Biochemist: The target is a Streptomyces glycoside hydrolase family 3 C-terminal domain-containing protein.

Target sequence: MGTREHRATADRIADRTTTLITNRGGLLPLSPRRHRDLLVVGVDAAAPSGTGGPPTSVLARALSGLGFRTEALTTGTSGSPGPSPRRIEAAVAATRGRDAVIVTTYDIAAGSAQRTLVARLVATGVPVVHLALRNPYDIALLDGRDTAPGASLAAYCWTDVELRAAARVIAGRTAPRGKLPVAVRHADDPSRVLYPIGHGLSY

Starting minibinder: MPKDPAFMELVDMYDFLIDHAKEEEEFKTIIEMVKNYIELYAKVDPEIAAYLQKKLEEYKKALEEFKKEKKKKS

The predicted pose of the binder on its target:
């Protein structure tokens, strides 16, 4: 698989590429003192061959190792057709009593059930942190008043390495250093830039 | 071909971004990211660094093709 040096290099790359796109009201970083109980929910897209487990479980475990109390809840194993209405309702119900929800997405399409899931989670009033597991364009579909999470991160990949890096950013153990390599444009008007090339927030 | 499937999936994502790039600056930014990865892997995994060098040349060619197409349209 890899040496200690190979793994350390991968972690350094992930810490340099994890990109914080939005952070409304300074929601991130979370701390176990302010946001102890976390729900991690989303599509558990098939792990890349020869890598770790489902994204929700890996991310929840990484956050638990950083002092949070976590529960993982898959909404399915495919981004298309996406979570069923029954799984969306289960996710919404699971937010009860949580201090924050971390929702993962994988290649959202317009009209996607994943977008509906995020909108339903935002509607609960529980703080929502979004992690785009693959491409940053997912964030363009979550920029409306009713769909915008409190914070959005882009990971560009969903191996255990990237998920651990995302957990470190969420927990404030490292500052996000990533910058968008592409513009994220408005979904309804691609001539308008929502987040420009080089965009990336930090702490 | 590097044997790390997670690494290959990350490369596939950058291929996707190159295919969807709309401006010269997007190509240049992705190229610069790949150069940084080459530097990080050079001493750690020469096979990965060599593969990334191959991708770098592919992305540079894609940038030149993009510039030619943009020039024809103007």
């Amino acid at each position: 698989m890899g040496t200690r040096e190979h793994r350390a290099t991968a972690d350094r790359i992930a810490d340099r590429t994890t990109t914080l796109i939005t952070n409304r009201g300074g929601l991130l970083p979370l701390s176990p003192r302010r946001h102890r109980d976390l729900l991690v929910v989303g599509v558990d897209a098939a792990a890349p061959s020869g890598t770790g487990g489902p994204p929700t479980s890996v991310l929840a475990r990484a956050l638990s190792g950083l002092g949070f109390r976590t529960e993982a809840l898959t909404t399915g194993t495919s981004g298309s057709p996406g979570p069923s209405p029954r799984r969306i309702e289960a996710a919404v119900a699971a937010t009860r009593g949580r201090d924050a929800v971390i929702v993962t997405t994988y290649d959202i399409a317009a009209g996607s059930a994943q977008r509906t899931l995020v909108a339903r989670l935002v509607a609960t009033g529980v703080p929502v942190v979004h992690l785009a597991l693959r491409n940053p364009y997912d964030i363009a579909l979550l920029d409306g008043r009713d769909t915008a999470p409190g914070a959005s991160l882009a990971a560009y990949c969903w191996t255990d390495v990237e998920l651990r890096a995302a957990a470190r950013v969420i927990a404030g153990r490292t500052a996000p250093r990533g910058k968008l390599p592409v513009a994220v444009r408005h979904a309804d008007d691609p001539s308008r830039v929502l987040y420009p090339i080089g965009h990336g927030l930090s702490y | 071909m590097p044997k790390d499937p997670a690494f290959m999936e990350l490369v596939d994502m950058y291929d996707f971004l190159i295919d969807h790039a709309k401006e010269e600056e997007e190509f240049k930014t992705i190229i610069e990211m790949v150069k940084n990865y080459i530097e990080l892997y050079a001493k750690v995994d020469p096979e990965i660094a060599a593969y990334l060098q191959k991708k770098l040349e592919e992305y540079k060619k894609a940038l030149e093709e993009f510039k030619k197409e943009k020039k024809k349209k103007s």

Structural biologist: All structures and binding effects here are computed predictions, not measurements.

Biochemist: The first trial combines p.Leu17Phe, p.Glu23Ile and p.Glu26Lys in the binder. Leu17 touches the target's Tyr137 and Val182, Glu23 pairs with Arg185, and Glu26 meets Val182, Ile197 and the Ala183 backbone. What happens?

Structural biologist: The variant is predicted to bind much more weakly, with no reliable placement. Removing a salt bridge and reversing a nearby charge may both hurt.

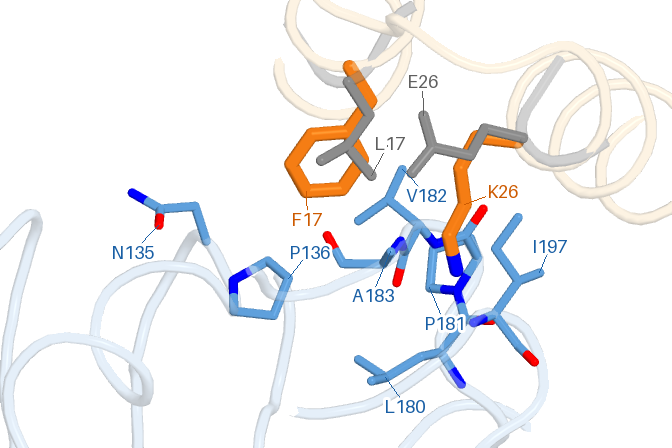
Substitutions p.Glu26Lys and p.Leu17Phe overlaid on the earlier pose near target Pro136, Val182 and Ala183, with old side chains gray, new ones orange and target residues blue. Here and below, any dashes link polar atoms that lie close in one sampled model; the text goes by what most predictions agree on, which may be fewer bonds.

Biochemist: What about p.Glu26Met, p.Tyr37Glu and p.Leu40Trp? Glu26 hydrogen-bonds to target Ala183, while Tyr37 and Leu40 lie against target Ile13.

Structural biologist: This design is predicted to bind more weakly, and its position is uncertain. Methionine cannot replace the carboxylate's hydrogen bonding, though any of the three could be responsible.

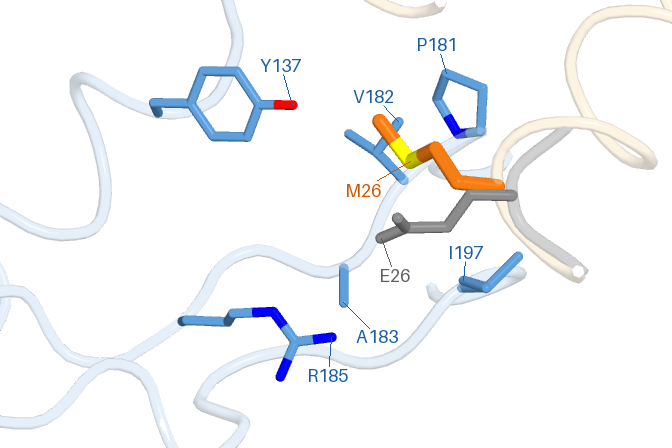
Substitution p.Glu26Met overlaid on the earlier pose near target Val182, Ala183 and Ile197.

Biochemist: Binder Glu25 and Thr29 both touch target Ile197, and Thr29 also meets Pro181. How do p.Glu25Leu and p.Thr29Met fare?

Structural biologist: The pair is predicted to bind more weakly. Without a dependable pose, I can only infer that extra hydrophobic bulk is not enough here.

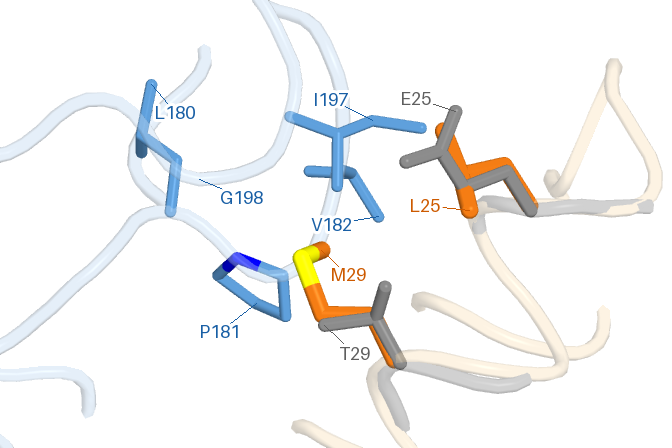
Substitutions p.Thr29Met and p.Glu25Leu overlaid on the earlier pose near target Pro181 and Ile197.

Biochemist: Next come p.Leu10Ile and p.Glu26Lys. Leu10 grazes the target's Tyr156 and Cys157, and Glu26 holds its Ala183 backbone.

Structural biologist: Weaker binding is predicted, again without a settled pose. Lysine cannot accept a backbone hydrogen bond, but isoleucine may share the blame.

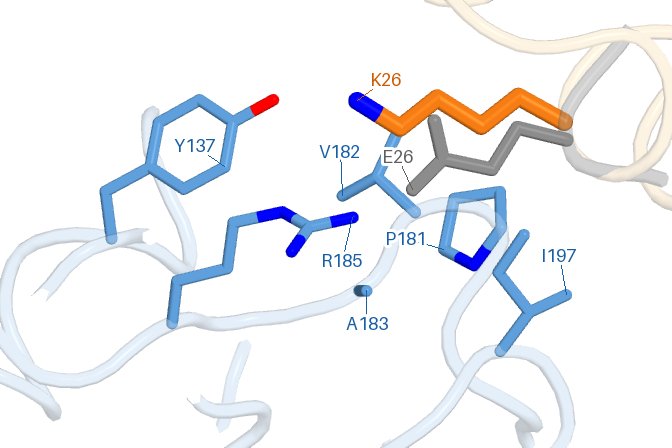
Substitution p.Glu26Lys beside target Val182, Ala183 and Arg185.

Biochemist: And p.Leu10Met with p.Met13Phe? Leu10 makes only that light contact, whereas Met13 rests against target Arg134, Asn135 and Tyr156.

Structural biologist: Together they are predicted to bind more weakly. No trustworthy arrangement emerges; a rigid ring may fit worse than flexible methionine.

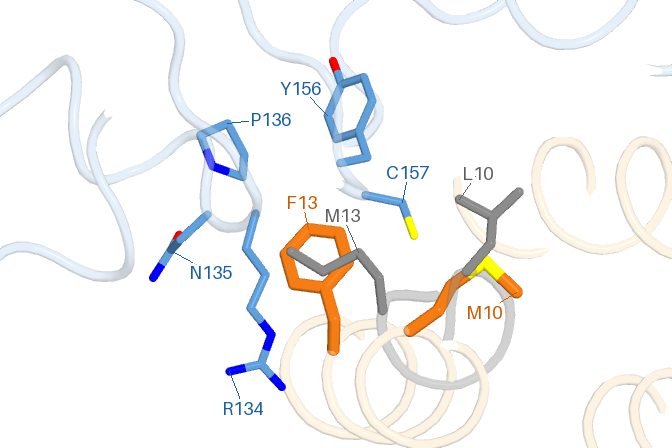
Substitutions p.Met13Phe and p.Leu10Met near target Arg134, Asn135, Tyr156 and Cys157.

Biochemist: Consider p.Glu9Thr, p.Leu10Tyr and p.Val44Asn. On the target, Glu9 touches Pro48, Leu10 brushes Cys157, and Val44 meets Glu5 and His6.

Structural biologist: The result is predicted to bind more weakly. Its placement is too uncertain for contacts to explain why.

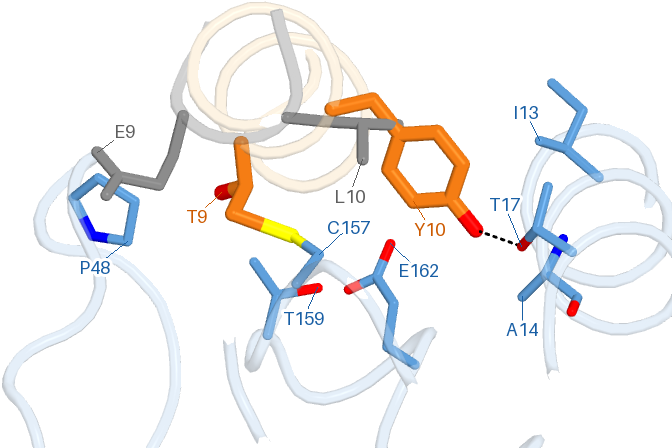
Substitutions p.Glu9Thr and p.Leu10Tyr near target Pro48, Cys157 and Thr159.

Biochemist: Now p.Glu26Asp, p.Tyr41Asn and p.Ile48Gln. Glu26 reaches target Ala183, Tyr41 covers target Thr9 and Ile13, and Ile48 skims target His6.

Structural biologist: Much weaker binding is predicted, with no credible pose. Aspartate keeps the charge but may fall short, and asparagine gives up tyrosine's broad surface.

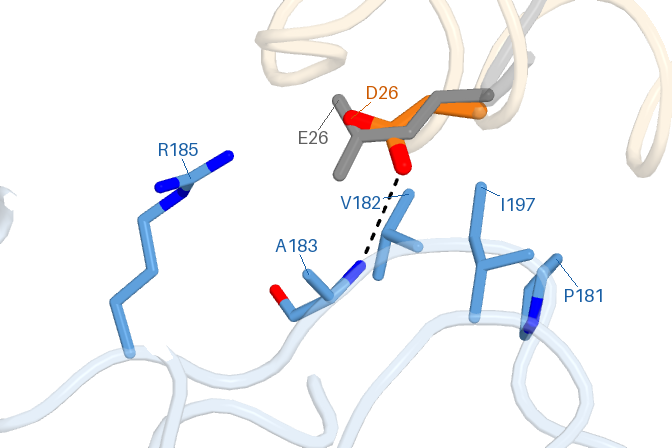
Substitution p.Glu26Asp beside target Val182, Ala183 and Ile197.

Biochemist: What of p.Glu9Ser, p.Leu17Met and p.Lys43Leu? Glu9 sits against target Pro48, Leu17 against target Tyr137 and Val182, and Lys43 has no lasting contact.

Structural biologist: This one is predicted to bind more tightly and becomes the running best. The binder shifts, and Ser9 hydrogen-bonds to the target's Tyr106 and Arg134. Met17 meets target Pro136 and Val182, and Leu43 reaches target His6, Thr9 and Ala10. These gains plausibly outweigh losing Glu23's salt bridge, though I cannot divide the credit.

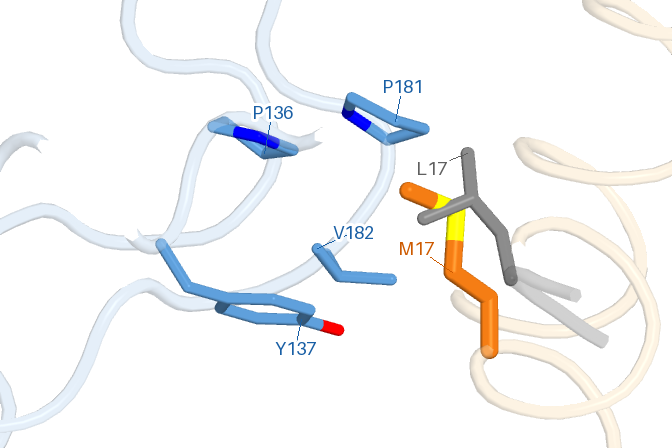
Substitution p.Leu17Met among target Pro136, Tyr137 and Val182.

Biochemist: On that background come p.Glu26Asp, p.Asn36Asp and p.Leu43Ala. Glu26 now touches target Ile197, Asn36 grazes target Ile13, and Leu43 has those new contacts.

Structural biologist: The variant is predicted to bind much more weakly and has no convincing placement. Shortening residues 26 and 43 may remove useful packing.

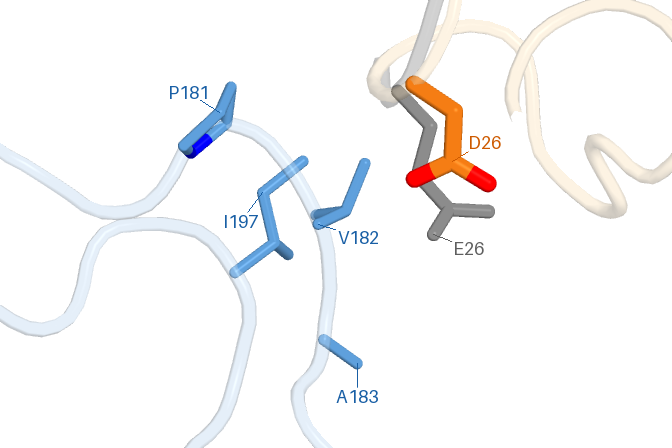
Substitution p.Glu26Asp overlaid on the earlier pose near target Val182, Ala183 and Ile197.

Biochemist: How about p.Phe16Glu and p.Thr29Asn? Phe16 leans on target Tyr137, and Thr29 on target Pro181 and Ile197.

Structural biologist: The pair is predicted to bind much more tightly, so both enter the running best. Glu16 forms a salt bridge with target Arg134, despite the like charge of target Asp107 nearby. Asn29 hydrogen-bonds to the target's Pro181 backbone, which the earlier methionine could hardly do. Both polar pairings probably help, but neither is isolated.

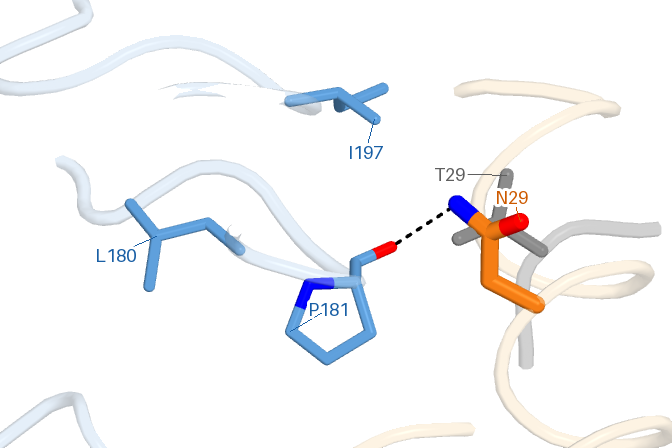
Substitution p.Thr29Asn beside target Leu180, Pro181 and Ile197.

Biochemist: Next are p.Leu10Met and p.Ile30Phe. Leu10 now nestles among target Pro48, Cys157 and Trp158, and Ile30 touches target Val182.

Structural biologist: That design is predicted to bind much more weakly. Of those target partners, Met10 keeps only Trp158, and Phe30 merely brushes Pro181 instead. Poorer hydrophobic fit seems to outweigh new polar contacts with target Arg16.

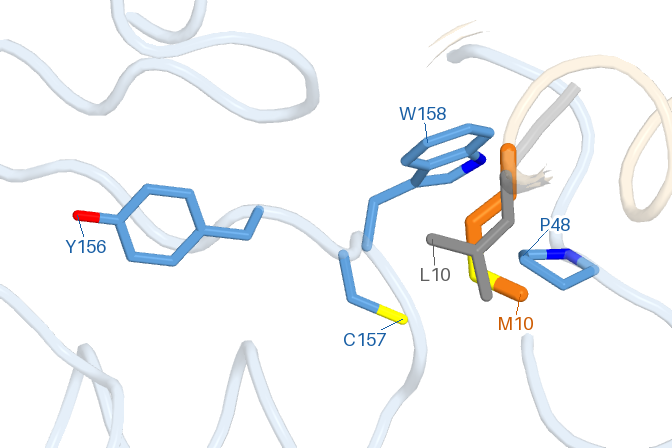
Substitution p.Leu10Met near target Pro48, Cys157 and Trp158.

Biochemist: And p.Leu10Asn, p.Met17Val and p.Leu40Tyr? Leu10 fills that same niche, Met17 spans target Tyr137 and Val182, and Leu40 meets target Ala10 and Ile13.

Structural biologist: Again the prediction is much weaker binding. On the target, Asn10 retains only Cys157, Val17 only Tyr137, and Tyr40 trades Ile13 for His6. Lost nonpolar packing is the likely cause.

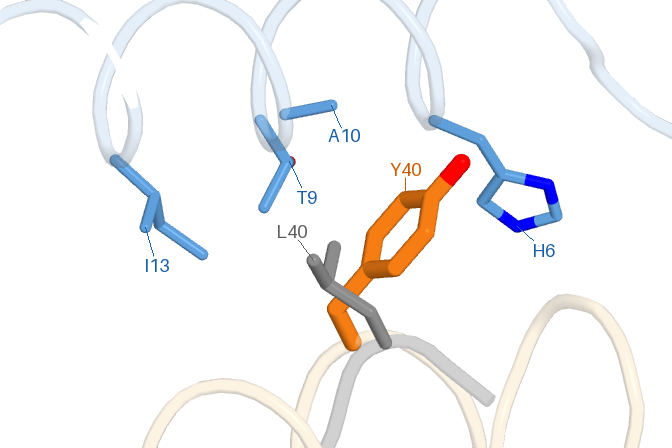
Substitution p.Leu40Tyr near target His6, Ala10 and Ile13.

Biochemist: What follows from p.Met13Phe with p.Glu25Asp? Met13 still touches target Arg134, Asn135 and Tyr156, and Glu25 target Ile197.

Structural biologist: They are predicted to bind more weakly. Phe13 keeps those neighbors and adds target Pro136, so its contacts don't explain the decline. The shorter Asp25 hardly reaches Ile197, which may contribute.

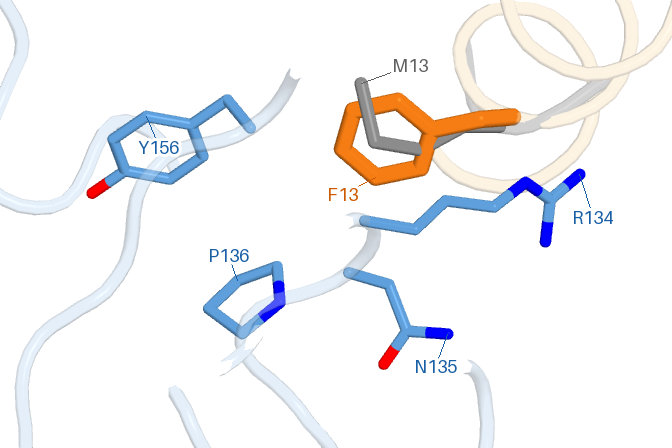
Substitution p.Met13Phe among target Arg134, Asn135, Pro136 and Tyr156.

Biochemist: Take p.Asp12Ser and p.Tyr41Arg. Asp12 now only grazes target Arg134, and Tyr41 lies against target Ser49.

Structural biologist: This variant is predicted to bind more tightly and takes over as the running best. Ser12 hydrogen-bonds to Arg134, while Arg41 touches target Val161 and forms a salt bridge with target Glu162, which loses its hydrogen bond to binder Tyr37. Arginine offers reach and charge that the earlier asparagine lacks, though serine may matter too.

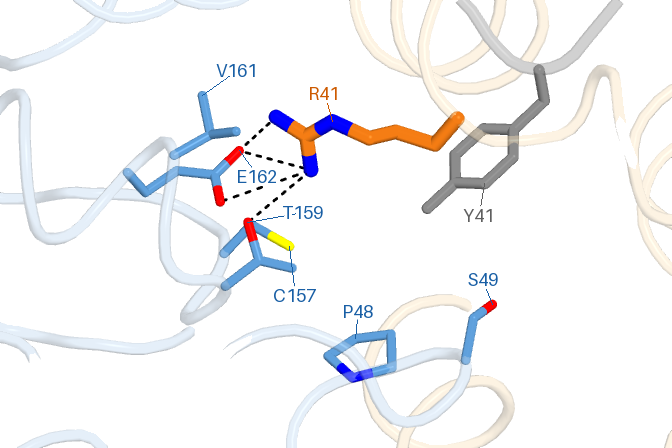
Substitution p.Tyr41Arg near target Ser49, Val161 and Glu162.

Biochemist: Then p.His20Arg and p.Leu40Ile? His20 skims target Tyr137, and Leu40 touches target Thr9 and Ile13.

Structural biologist: Predicted binding is about the same, so neither is kept. Arg20 settles against Tyr137, and Ile40 meets target Ala10 and Ile13. Binder Leu10 loses target Pro48, perhaps offsetting any gain.

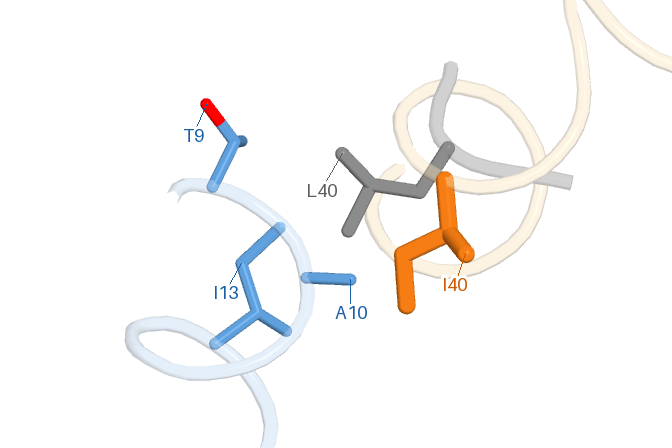
Substitution p.Leu40Ile beside target Thr9, Ala10 and Ile13.

Biochemist: What about p.Glu25Lys and p.Leu43Arg? Glu25 touches target Ile197, while Leu43 no longer has a steady partner.

Structural biologist: The design is predicted to bind about as tightly, and the running best stands. Lys25 still touches Ile197, suggesting that a long polar side chain of either charge serves. Arg43 hydrogen-bonds to target His6 without evident benefit.

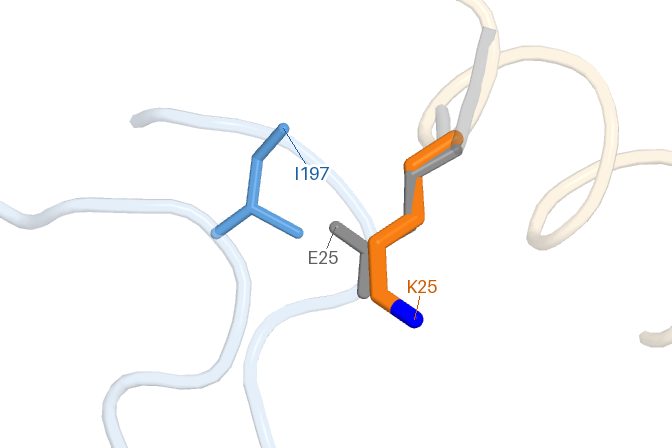
Substitution p.Glu25Lys beside target Ile197.

Biochemist: Now p.Ser9Gln, p.Leu40Ile and p.Ile48Lys. On the target, Ser9 hydrogen-bonds to Tyr106 and Arg134, Leu40 meets Thr9 and Ile13, and Ile48 brushes Ser49.

Structural biologist: Little change in binding is predicted, and none is carried forward. Gln9 keeps the Tyr106 bond and its own backbone's bond to Arg134, which apparently suffices. Ile40 retains Ile13, and Lys48 stays peripheral.

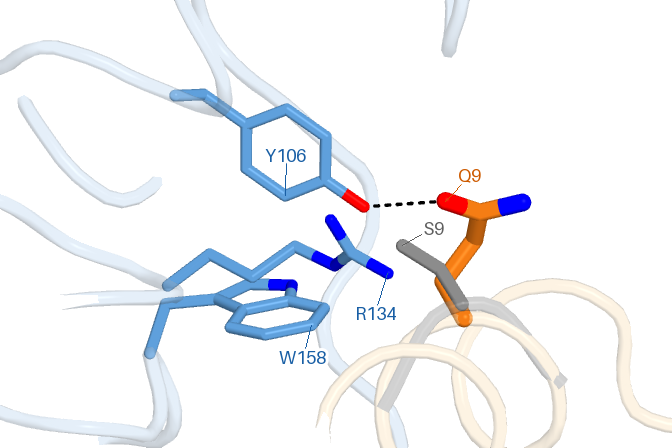
Substitution p.Ser9Gln among target Tyr106, Arg134 and Trp158.

Biochemist: And p.Ile30Val with p.Leu40Ile? Ile30 rests on target Val182, and Leu40 on target Thr9 and Ile13.

Structural biologist: The pair is predicted to bind about equally well, leaving the running best unchanged. Val30 only grazes Val182, while Ile40 meets target Ala10 and Ile13. Both sites seem to tolerate a similar branched side chain.

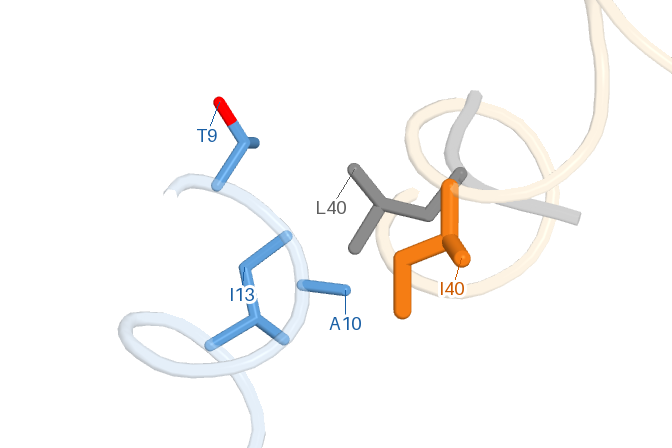
Substitution p.Leu40Ile against target Thr9, Ala10 and Ile13.

Biochemist: Which design is best overall?

Structural biologist: The one carrying p.Glu9Ser, p.Asp12Ser, p.Phe16Glu, p.Leu17Met, p.Thr29Asn, p.Tyr41Arg and p.Lys43Leu. It is predicted to bind much more tightly than the start, with a confidently modelled interface.

Final sequence: MPKDPAFMSLVSMYDEMIDHAKEEEEFKNIIEMVKNYIELRALVDPEIAAYLQKKLEEYKKALEEFKKEKKKKS

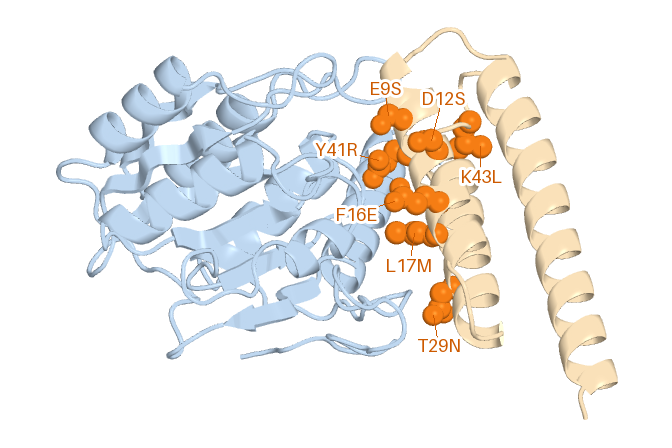
The whole final complex, with the target pale blue, the binder pale orange and side chains that differ from the start as orange spheres.

Biochemist: So what does this target want from a binder?

Structural biologist: The predictions favor polar partners around the target's Arg134, supplied by the binder's first helix: serine at 12, glutamate at 16, and serine or glutamine at 9, which also reaches target Tyr106. Alongside them, they favor leucine at 10 against target Pro48, Cys157 and Trp158, and flexible methionines at 13 and 17, near target Tyr156 and Val182 respectively.

On the second helix, they favor Glu26 and Asn29 for hydrogen bonds to the target's Ala183 and Pro181 backbone, and Arg41 opposite target Glu162. Branched aliphatic residues suit positions 30 and 40, facing target Val182 and Ile13.

They disfavor replacing Leu10 or Glu26, shortening residue 25, and putting aromatic rings at 13, 17, 30 or 40. Each of those changes comes with other substitutions, so the warnings are inferences rather than isolated effects.